# Reshaping a nanobody against the reductase component of 4-hydroxyphenylacetate 3-monooxygenase

The starting design is a 117-residue nanobody that lays its CDR3 across the reductase component of 4-hydroxyphenylacetate 3-monooxygenase, with CDR1 and CDR2 in support. Every structure and binding effect described here is computed, not measured.

Target sequence: MPVLDPKQLAFRNAMAHMTAAVNVITSNGPAGRCGITATAVCSVTDSPPTLMVCVNRNSALNPVFKGNGQLCINVLGGEHEDVARHFAGMTGVAMDQRFGLHPWRDGRQALPVLEDALASLQGRITEVQEIGTHSVMLVELDEISVREQGDSLVYFSRCFHRLQHPCPAA

Starting nanobody: DVQLVESGGGVVQPGGSLRLSCVASGYTSEIYYMGWYRQAPGKEREKVAHIGRNGPDSYADSAKGRFTISRDESKNTVYLQMNSLRPEDTAAYYCRAIEADDFGFYWGQGTLVTVSS

Predicted structure:
Amino acid sequence: MPVLDPKQLAFRNAMAHMTAAVNVITSNGPAGRCGITATAVCSVTDSPPTLMVCVNRNSALNPVFKGNGQLCINVLGGEHEDVARHFAGMTGVAMDQRFGLHPWRDGRQALPVLEDALASLQGRITEVQEIGTHSVMLVELDEISVREQGDSLVYFSRCFHRLQHPCPAA
Amino acid sequence: DVQLVESGGGVVQPGGSLRLSCVASGYTSEIYYMGWYRQAPGKEREKVAHIGRNGPDSYADSAKGRFTISRDESKNTVYLQMNSLRPEDTAAYYCRAIEADDFGFYWGQGTLVTVSS
Repeated sequence: MPVLDPKQLAFRNAMAHMTAAVNVITSNGPAGRCGITATAVCSVTDSPPTLMVCVNRNSALNPVFKGNGQLCINVLGGEHEDVARHFAGMTGVAMDQRFGLHPWRDGRQALPVLEDALASLQGRITEVQEIGTHSVMLVELDEISVREQGDSLVYFSRCFHRLQHPCPAA
Repeated sequence: DVQLVESGGGVVQPGGSLRLSCVASGYTSEIYYMGWYRQAPGKEREKVAHIGRNGPDSYADSAKGRFTISRDESKNTVYLQMNSLRPEDTAAYYCRAIEADDFGFYWGQGTLVTVSS
């Protein structure tokens, strides 16, 4: 067994304290239809609107995203913990069946889009950089939809939490 | 990376018992869930049982009351105790792990269980 690196352990524990929005990243195209629950999504710039997402290189879906060259980030609302669990593989539901358990629509170029997501961000992968165990994918966004109201689903301390909306007024 | 190695499969008579083991190695400190899946010839792989940090999480309907999943943290090992085995339990049994940090999946190579007279 490899010896555990104390710095790697400290890093994982620190990231567990960094509260993050929960997303389902979906794709479709020549390599097939898929989706994966993820928190490693970050805004890069709005000129043009660009995100980055990080996908584990050992995931069977990593080459699917790369082969399709496009994806949708579906920002989950507080009511979507079951969606998050399905696409994280926690429920044992097969990939194709997961898309039948909630209302999904075809977006641009048949990207799966969650109909009641807090936001959906559809785009093209413009650059991929391999760093350690992950691929960093830059995604230039072509279509953005935002729901006006809803609770957020967040991940903190390795648990899902529902964050209530609206924020109290001053 | 995490590696998973299954053992304990074999041939058993209907009504018999088997205990499967799955030993995890590599970077295992934040495994969220472990579980057993099975695949009969010509069929899709299906969940049998999952176990999380707080003990058994869920069982497939076909496994309830007959199979027990358990974990030995000191040996990084997950077990599936299979009792009252039936011919329809014949399948390759696979161990799976899900890590908490990015929900990555890891599969073992499988162990064959055959239930026949």

Numbering is sequential along each chain, with no antibody scheme. In CDR3, Phe103 nestles among target Thr37, Ala88, Met90, Tyr155 and Phe160, and the Ala100 backbone hydrogen-bonds to target Tyr155. Binder Glu30, Glu99 and Asp101 form a network of salt bridges with target Arg12 and Arg158, while His50 in CDR2 hydrogen-bonds to the backbone of target Met90. Each mutant is built on the best design so far, the incumbent, and compared with it.

## Tyr33Glu + Asp101Glu + Tyr106Lys

This mutant is predicted to bind less tightly than the starting design, which stays the incumbent. Originally, Asp101 bridges target Arg12 and Arg158, Tyr33 grazes target Arg85, and Tyr106 has no stable partner. The mutant cannot be placed reliably, so contacts cannot tell us which mutation is responsible.

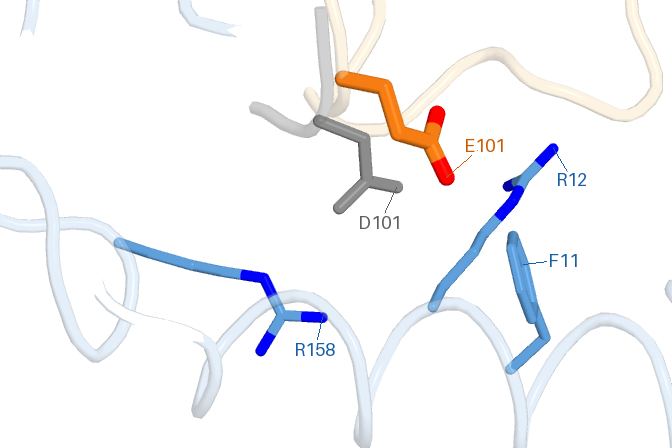
Asp101Glu near target Arg12 and Arg158, with the old side chain gray, the new one orange and target residues blue. Dashes in these pictures mark polar contacts in a single prediction; the text counts only contacts that most of the models share.

## Ser29Pro + Gly52Glu

With Ser29Pro + Gly52Glu, affinity is expected to rise sharply, and both mutations are carried forward. Neither original residue holds a contact. Now Pro29 lies against target Pro2, Leu4 and Arg12, and Glu52 forms a salt bridge with target Arg85. The nanobody shifts, giving up some packing by Tyr27 and Lys47 while its own N-terminus meets target Met1. Proline may stiffen CDR1 and glutamate supplies a complementary charge, but their contributions cannot be separated.

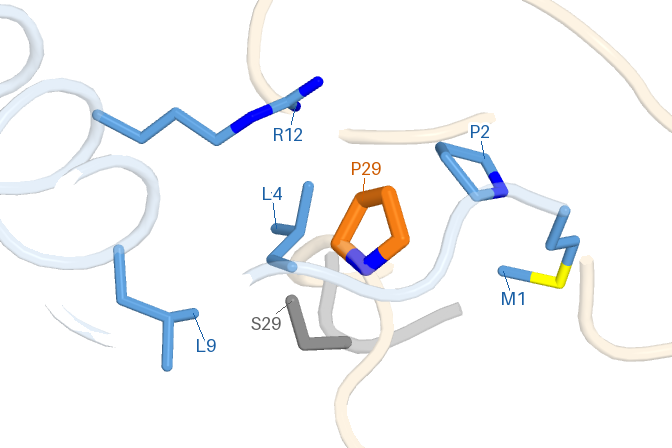
Ser29Pro with target Met1, Pro2, Leu4, Leu9 and Arg12.

## Pro29Phe

The predicted effect of Pro29Phe is a large loss of binding, so proline stays. Where proline fits against target Pro2, Leu4 and Arg12, phenylalanine only brushes the arginine. The backbone hydrogen bond between binder Tyr27 and target Leu4 also disappears. This suggests that proline's compact ring and constrained backbone matter more than hydrophobic bulk.

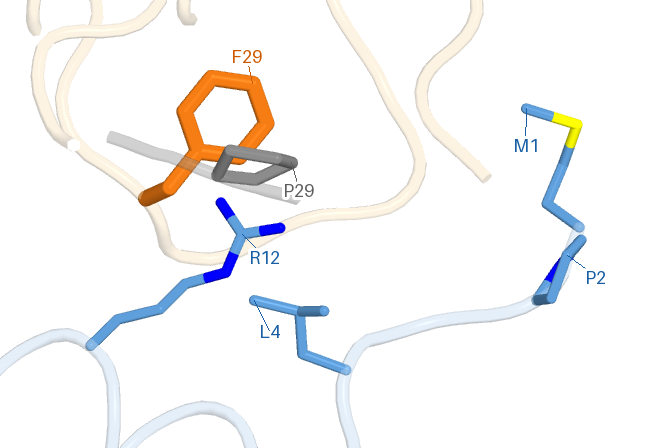
Pro29Phe with target Met1, Pro2, Leu4 and Arg12.

## Ala100Gly

The Ala100Gly mutant is modelled as binding far less tightly than the incumbent and is dropped. Glycine keeps the backbone hydrogen bond to target Tyr155 but loses alanine's packing against target Arg158. The pose moves, and the binder's N-terminus releases target Met1. The methyl group probably both fills space and restrains CDR3.

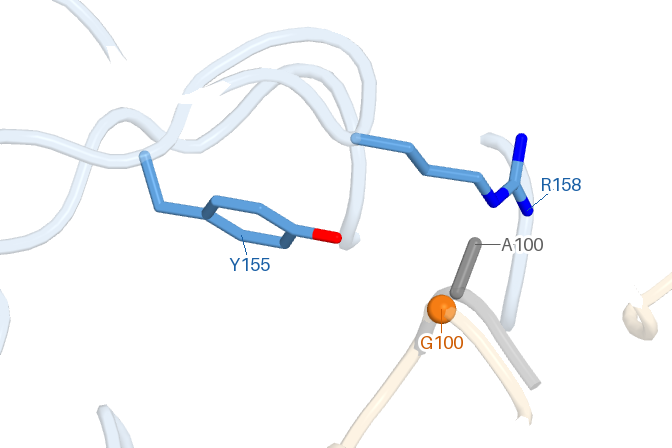
Ala100Gly beside target Tyr155 and Arg158.

## Glu30Ala

With Glu30Ala, affinity is expected to fall steeply, and the incumbent stands. Glu30 rests along target Arg158, which alanine scarcely reaches. The nanobody shifts and its N-terminus again leaves target Met1, although binder Asp102 gains a hydrogen bond to target His134. Glutamate's length, and perhaps its charge, seem to suit the arginine.

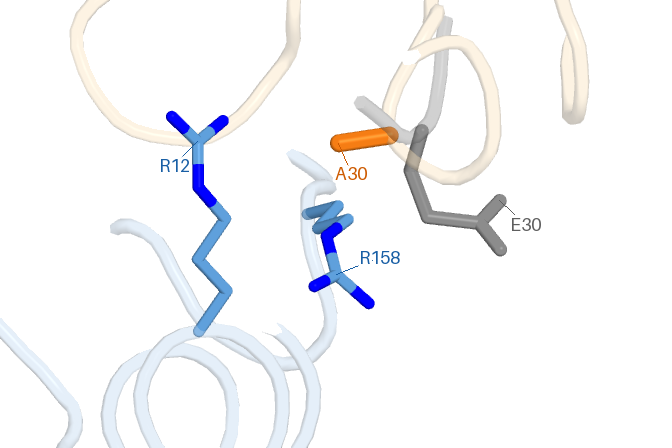
Glu30Ala with target Arg12 and Arg158.

## Tyr27Ser + Tyr32Glu + Ala100Leu

The computed change for this trio is a decrease in binding, and none is kept. Ser27 loses tyrosine's backbone hydrogen bond to target Leu4 and its contact with target Leu9. Position 32 trades target Arg85, Met90 and Phe160 for Tyr155 and Arg158. Leu100 reaches target Thr37, Thr39, Tyr155 and Phe160 but lacks alanine's backbone hydrogen bond. The pose shifts, and the new packing apparently does not repay the losses.

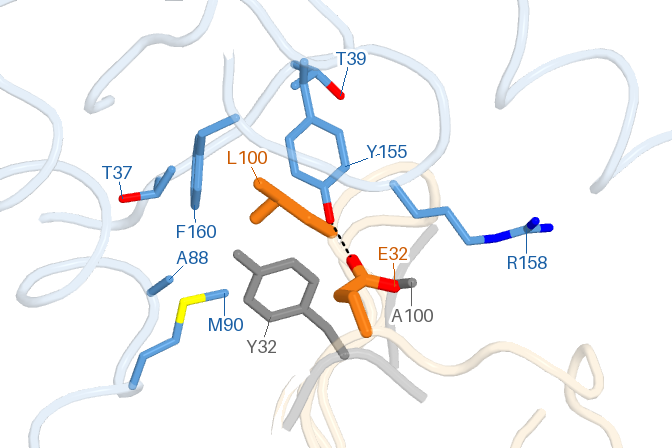
Tyr32Glu + Ala100Leu among target Thr37, Thr39, Met90, Tyr155, Arg158 and Phe160.

## Pro29Phe + Tyr33Arg

This mutant is predicted to bind much more weakly than the incumbent and is discarded. It replaces the proline lying against the target's N-terminal segment and a tyrosine now resting on target Met90. No dependable pose emerges. Pro29Phe is already very costly alone, so the arginine's own effect is unknown.

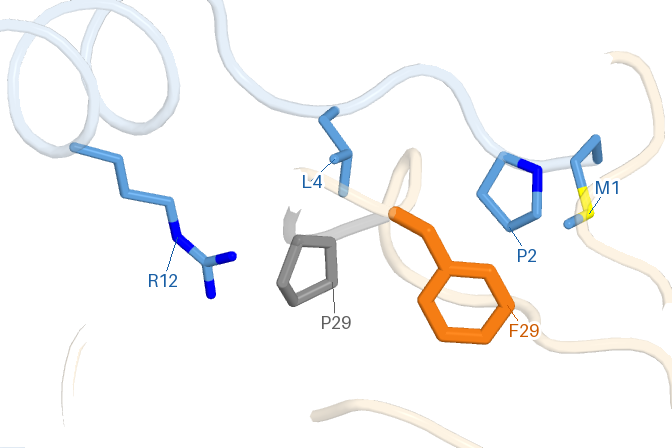
Pro29Phe, from the double mutant, with target Met1, Pro2, Leu4 and Arg12.

## Phe103Met

With Phe103Met, predicted affinity drops sharply, so phenylalanine remains. Its ring contacts target Thr37, Ala88, Met90, Tyr155 and Phe160, whereas the methionine mutant has no trustworthy placement. Methionine is also hydrophobic, but a flexible chain is probably a poor substitute for a flat ring among these aromatic neighbours.

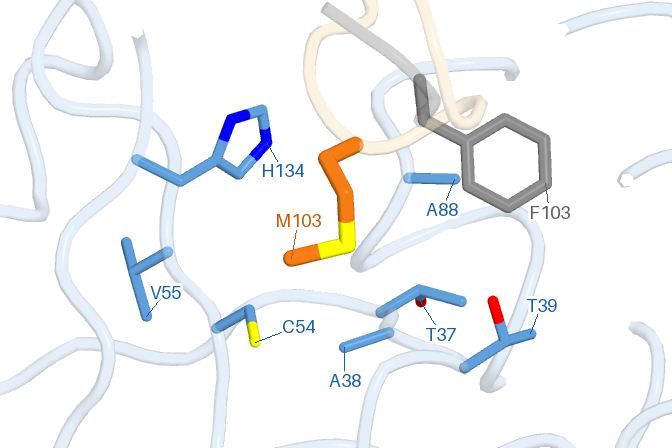
Phe103Met with target Thr37, Thr39, Cys54, Ala88 and His134.

## Phe103Tyr

The modelled result of Phe103Tyr is a large decrease in binding, leaving the incumbent in place. Tyrosine adds only a hydroxyl to the same well-packed ring, yet the pose becomes uncertain. The site may lack either room or a hydrogen-bond partner for that oxygen.

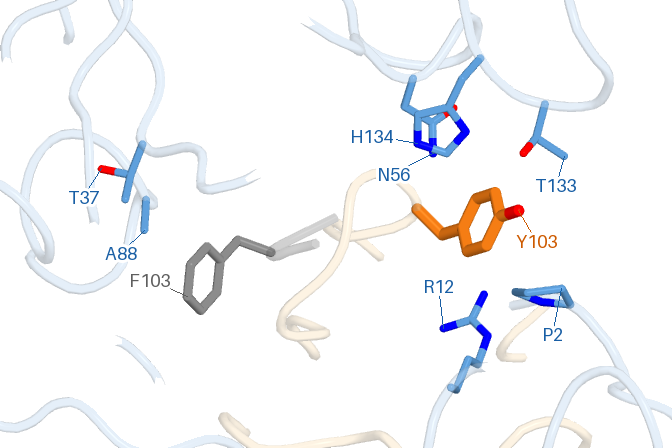
Phe103Tyr laid onto the incumbent's pose, with target Thr37, Asn56, Ala88 and His134.

## Glu30Ile + Tyr32Asn

This mutant is predicted to bind less tightly than the incumbent and is set aside. Ile30 preserves glutamate's packing against target Arg158. Asn32 still touches target Met90 and gains a hydrogen bond to target Tyr155, but loses tyrosine's contacts with target Arg85 and Phe160. Removing a negative charge beside an arginine could be the cost, as could shrinking the nonpolar surface at position 32.

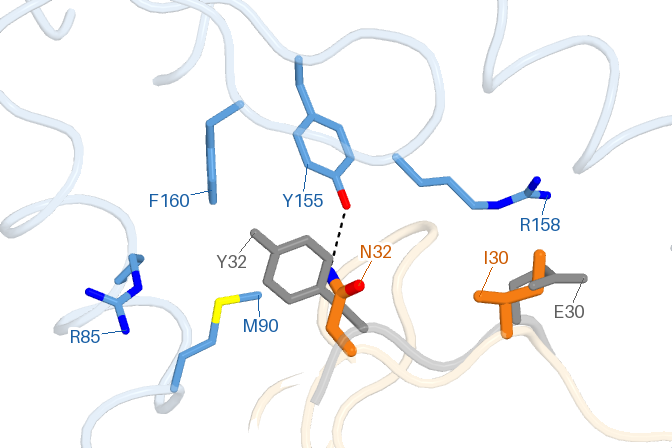
Glu30Ile + Tyr32Asn with target Arg85, Met90, Tyr155, Arg158 and Phe160.

## Tyr33Leu

With Tyr33Leu, affinity is expected to increase, and this mutant becomes the incumbent. Both side chains lean on target Met90. Binder His50 regains its hydrogen bond to that methionine's backbone, while a few contacts lapse, including the bond from binder Tyr32 to target Arg85. Leucine may fit the methionine more comfortably, though the contacts do not clearly explain the gain.

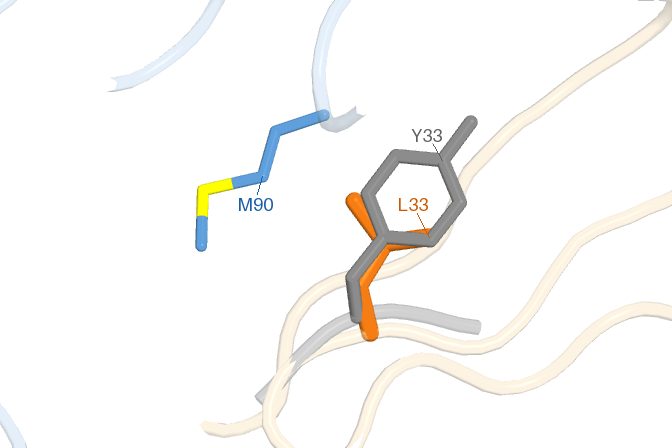
Tyr33Leu beside target Met90.

## Tyr32Ile + Arg96Thr + Gly104Val

The predicted change here is an increase in binding, and all three mutations are carried forward. Ile32 keeps tyrosine's contact with target Met90 but not Phe160, and Thr96 gives up arginine's hydrogen bond to the backbone of target Gly89. Val104 settles against target Asn56 and Asn58, where glycine had no lasting contact.

Nearby, binder Asp102 gains packing against target Asn56 and a hydrogen bond to target His134, while Phe103 lets go of target Met90. A better-seated CDR3 is a plausible explanation, but no single mutation can take the credit.

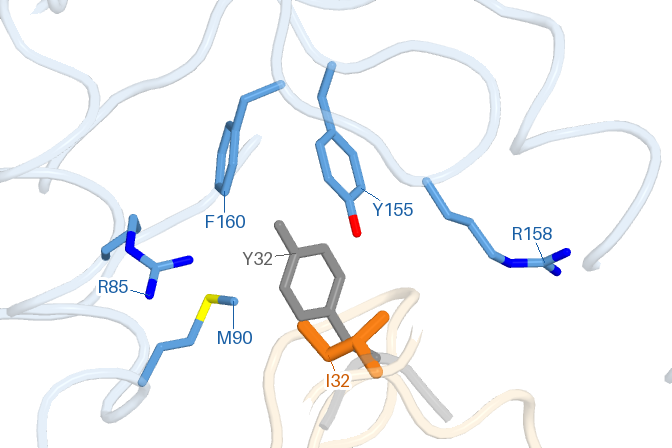
Tyr32Ile with target Arg85, Met90, Tyr155, Arg158 and Phe160.

## Thr28Gly + Asp102Gln + Phe105Asn

This mutant is computed to bind less tightly than the incumbent and is not retained. Gly28 loses threonine's contact with target Met1. Gln102 holds target His134 but abandons aspartate's other partner, Asn56. Asn105 exchanges ring packing against target Gly89 for a hydrogen bond to the backbone of target Ala88. The salt bridge from binder Asp101 to target Arg12 also breaks, so the penalty may be spread over several sites.

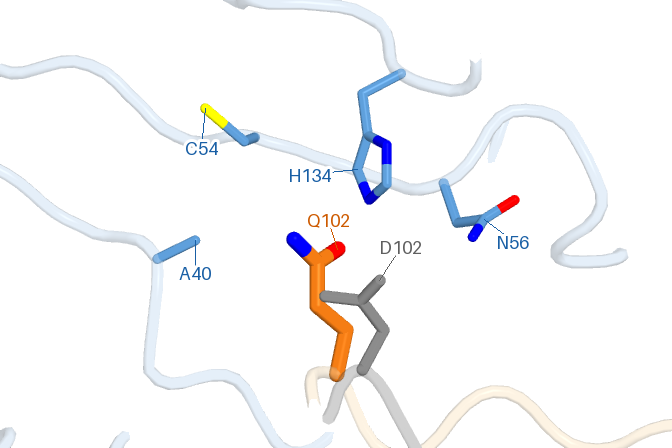
Asp102Gln with target Ala40, Cys54, Asn56 and His134.

## Pro29Ile + Tyr106Trp

With Pro29Ile + Tyr106Trp, affinity is expected to decrease, and the incumbent holds. Pro29 by now sits against target Met1 and Leu4, whereas isoleucine contacts target Arg12 instead. Trp106 lies against target Asn58, which tyrosine only skims. Binder Gln3 also loses its packing with target Met1, so a looser hold on the target's N-terminus may outweigh anything tryptophan adds.

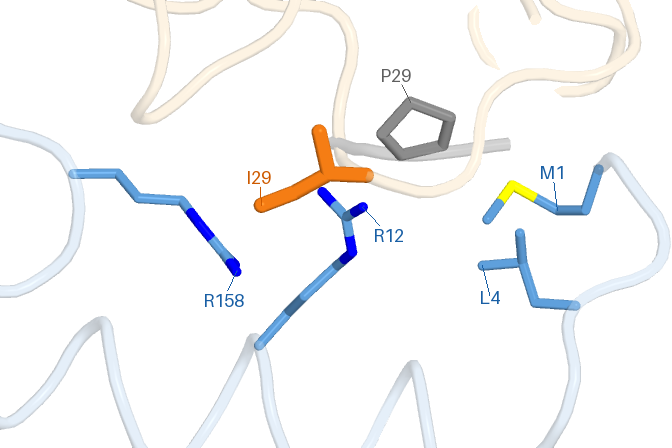
Pro29Ile with target Met1, Leu4, Arg12 and Arg158.

## His50Asn + Glu52Trp + Asp102Leu

The modelled effect of these mutations is a large loss of binding, and they are rejected. In the incumbent, His50 engages target Met90 and Thr91, Glu52 pairs with target Arg85, and Asp102 hydrogen-bonds to target Asn56 and His134. Tryptophan and leucine cannot reproduce those carboxylate interactions, but without a reliable pose the cause remains unassigned.

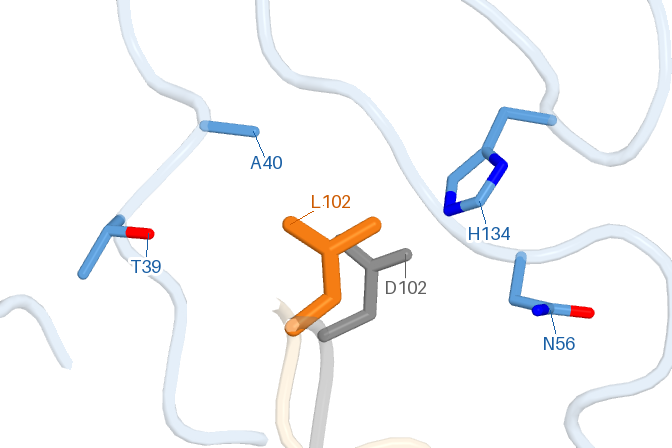
Asp102Leu with target Thr39, Ala40, Asn56 and His134.

## The resulting design

The best design carries Ser29Pro + Tyr32Ile + Tyr33Leu + Gly52Glu + Arg96Thr + Gly104Val. It is predicted to bind far more tightly than the start, with a confidently modelled interface.

Final sequence: DVQLVESGGGVVQPGGSLRLSCVASGYTPEIILMGWYRQAPGKEREKVAHIERNGPDSYADSAKGRFTISRDESKNTVYLQMNSLRPEDTAAYYCTAIEADDFVFYWGQGTLVTVSS

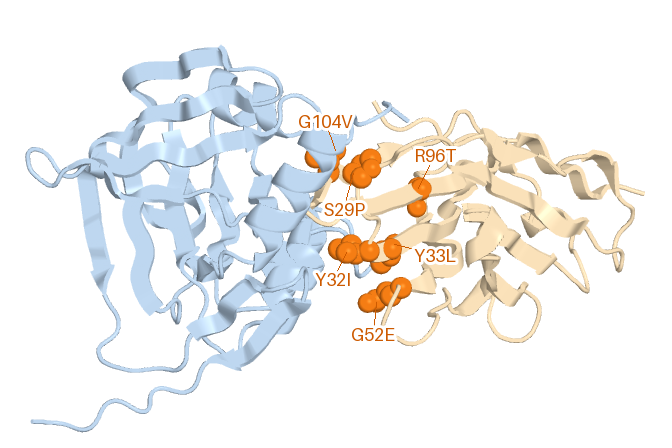
The whole final complex, with the target pale blue, the binder pale orange and side chains that differ from the start as orange spheres.

## What this target wants from a binder

The predictions favor a CDR3 built around phenylalanine at 103, against target Thr37, Ala88, Tyr155 and Phe160, and alanine at 100, beside target Tyr155 and Arg158. In CDR1 they favor proline at 29 against the target's N-terminus, glutamate at 30 along target Arg158, and leucine at 33 on target Met90. Single mutations support each choice.

Other preferences rest on combined mutations and are less certain. They include acidic side chains at binder positions 52, 101 and 102, facing target Arg85, the Arg12 and Arg158 pair, and the Asn56 and His134 pair respectively. Branched nonpolar residues also appear to suit binder positions 32 and 104.

The predictions argue against trimming Ala100 or Glu30, putting a bulky residue in place of Pro29, and exchanging Phe103 even for methionine or tyrosine. Several mutants add contacts yet lose predicted affinity, so new packing looks most promising where it leaves these anchors seated.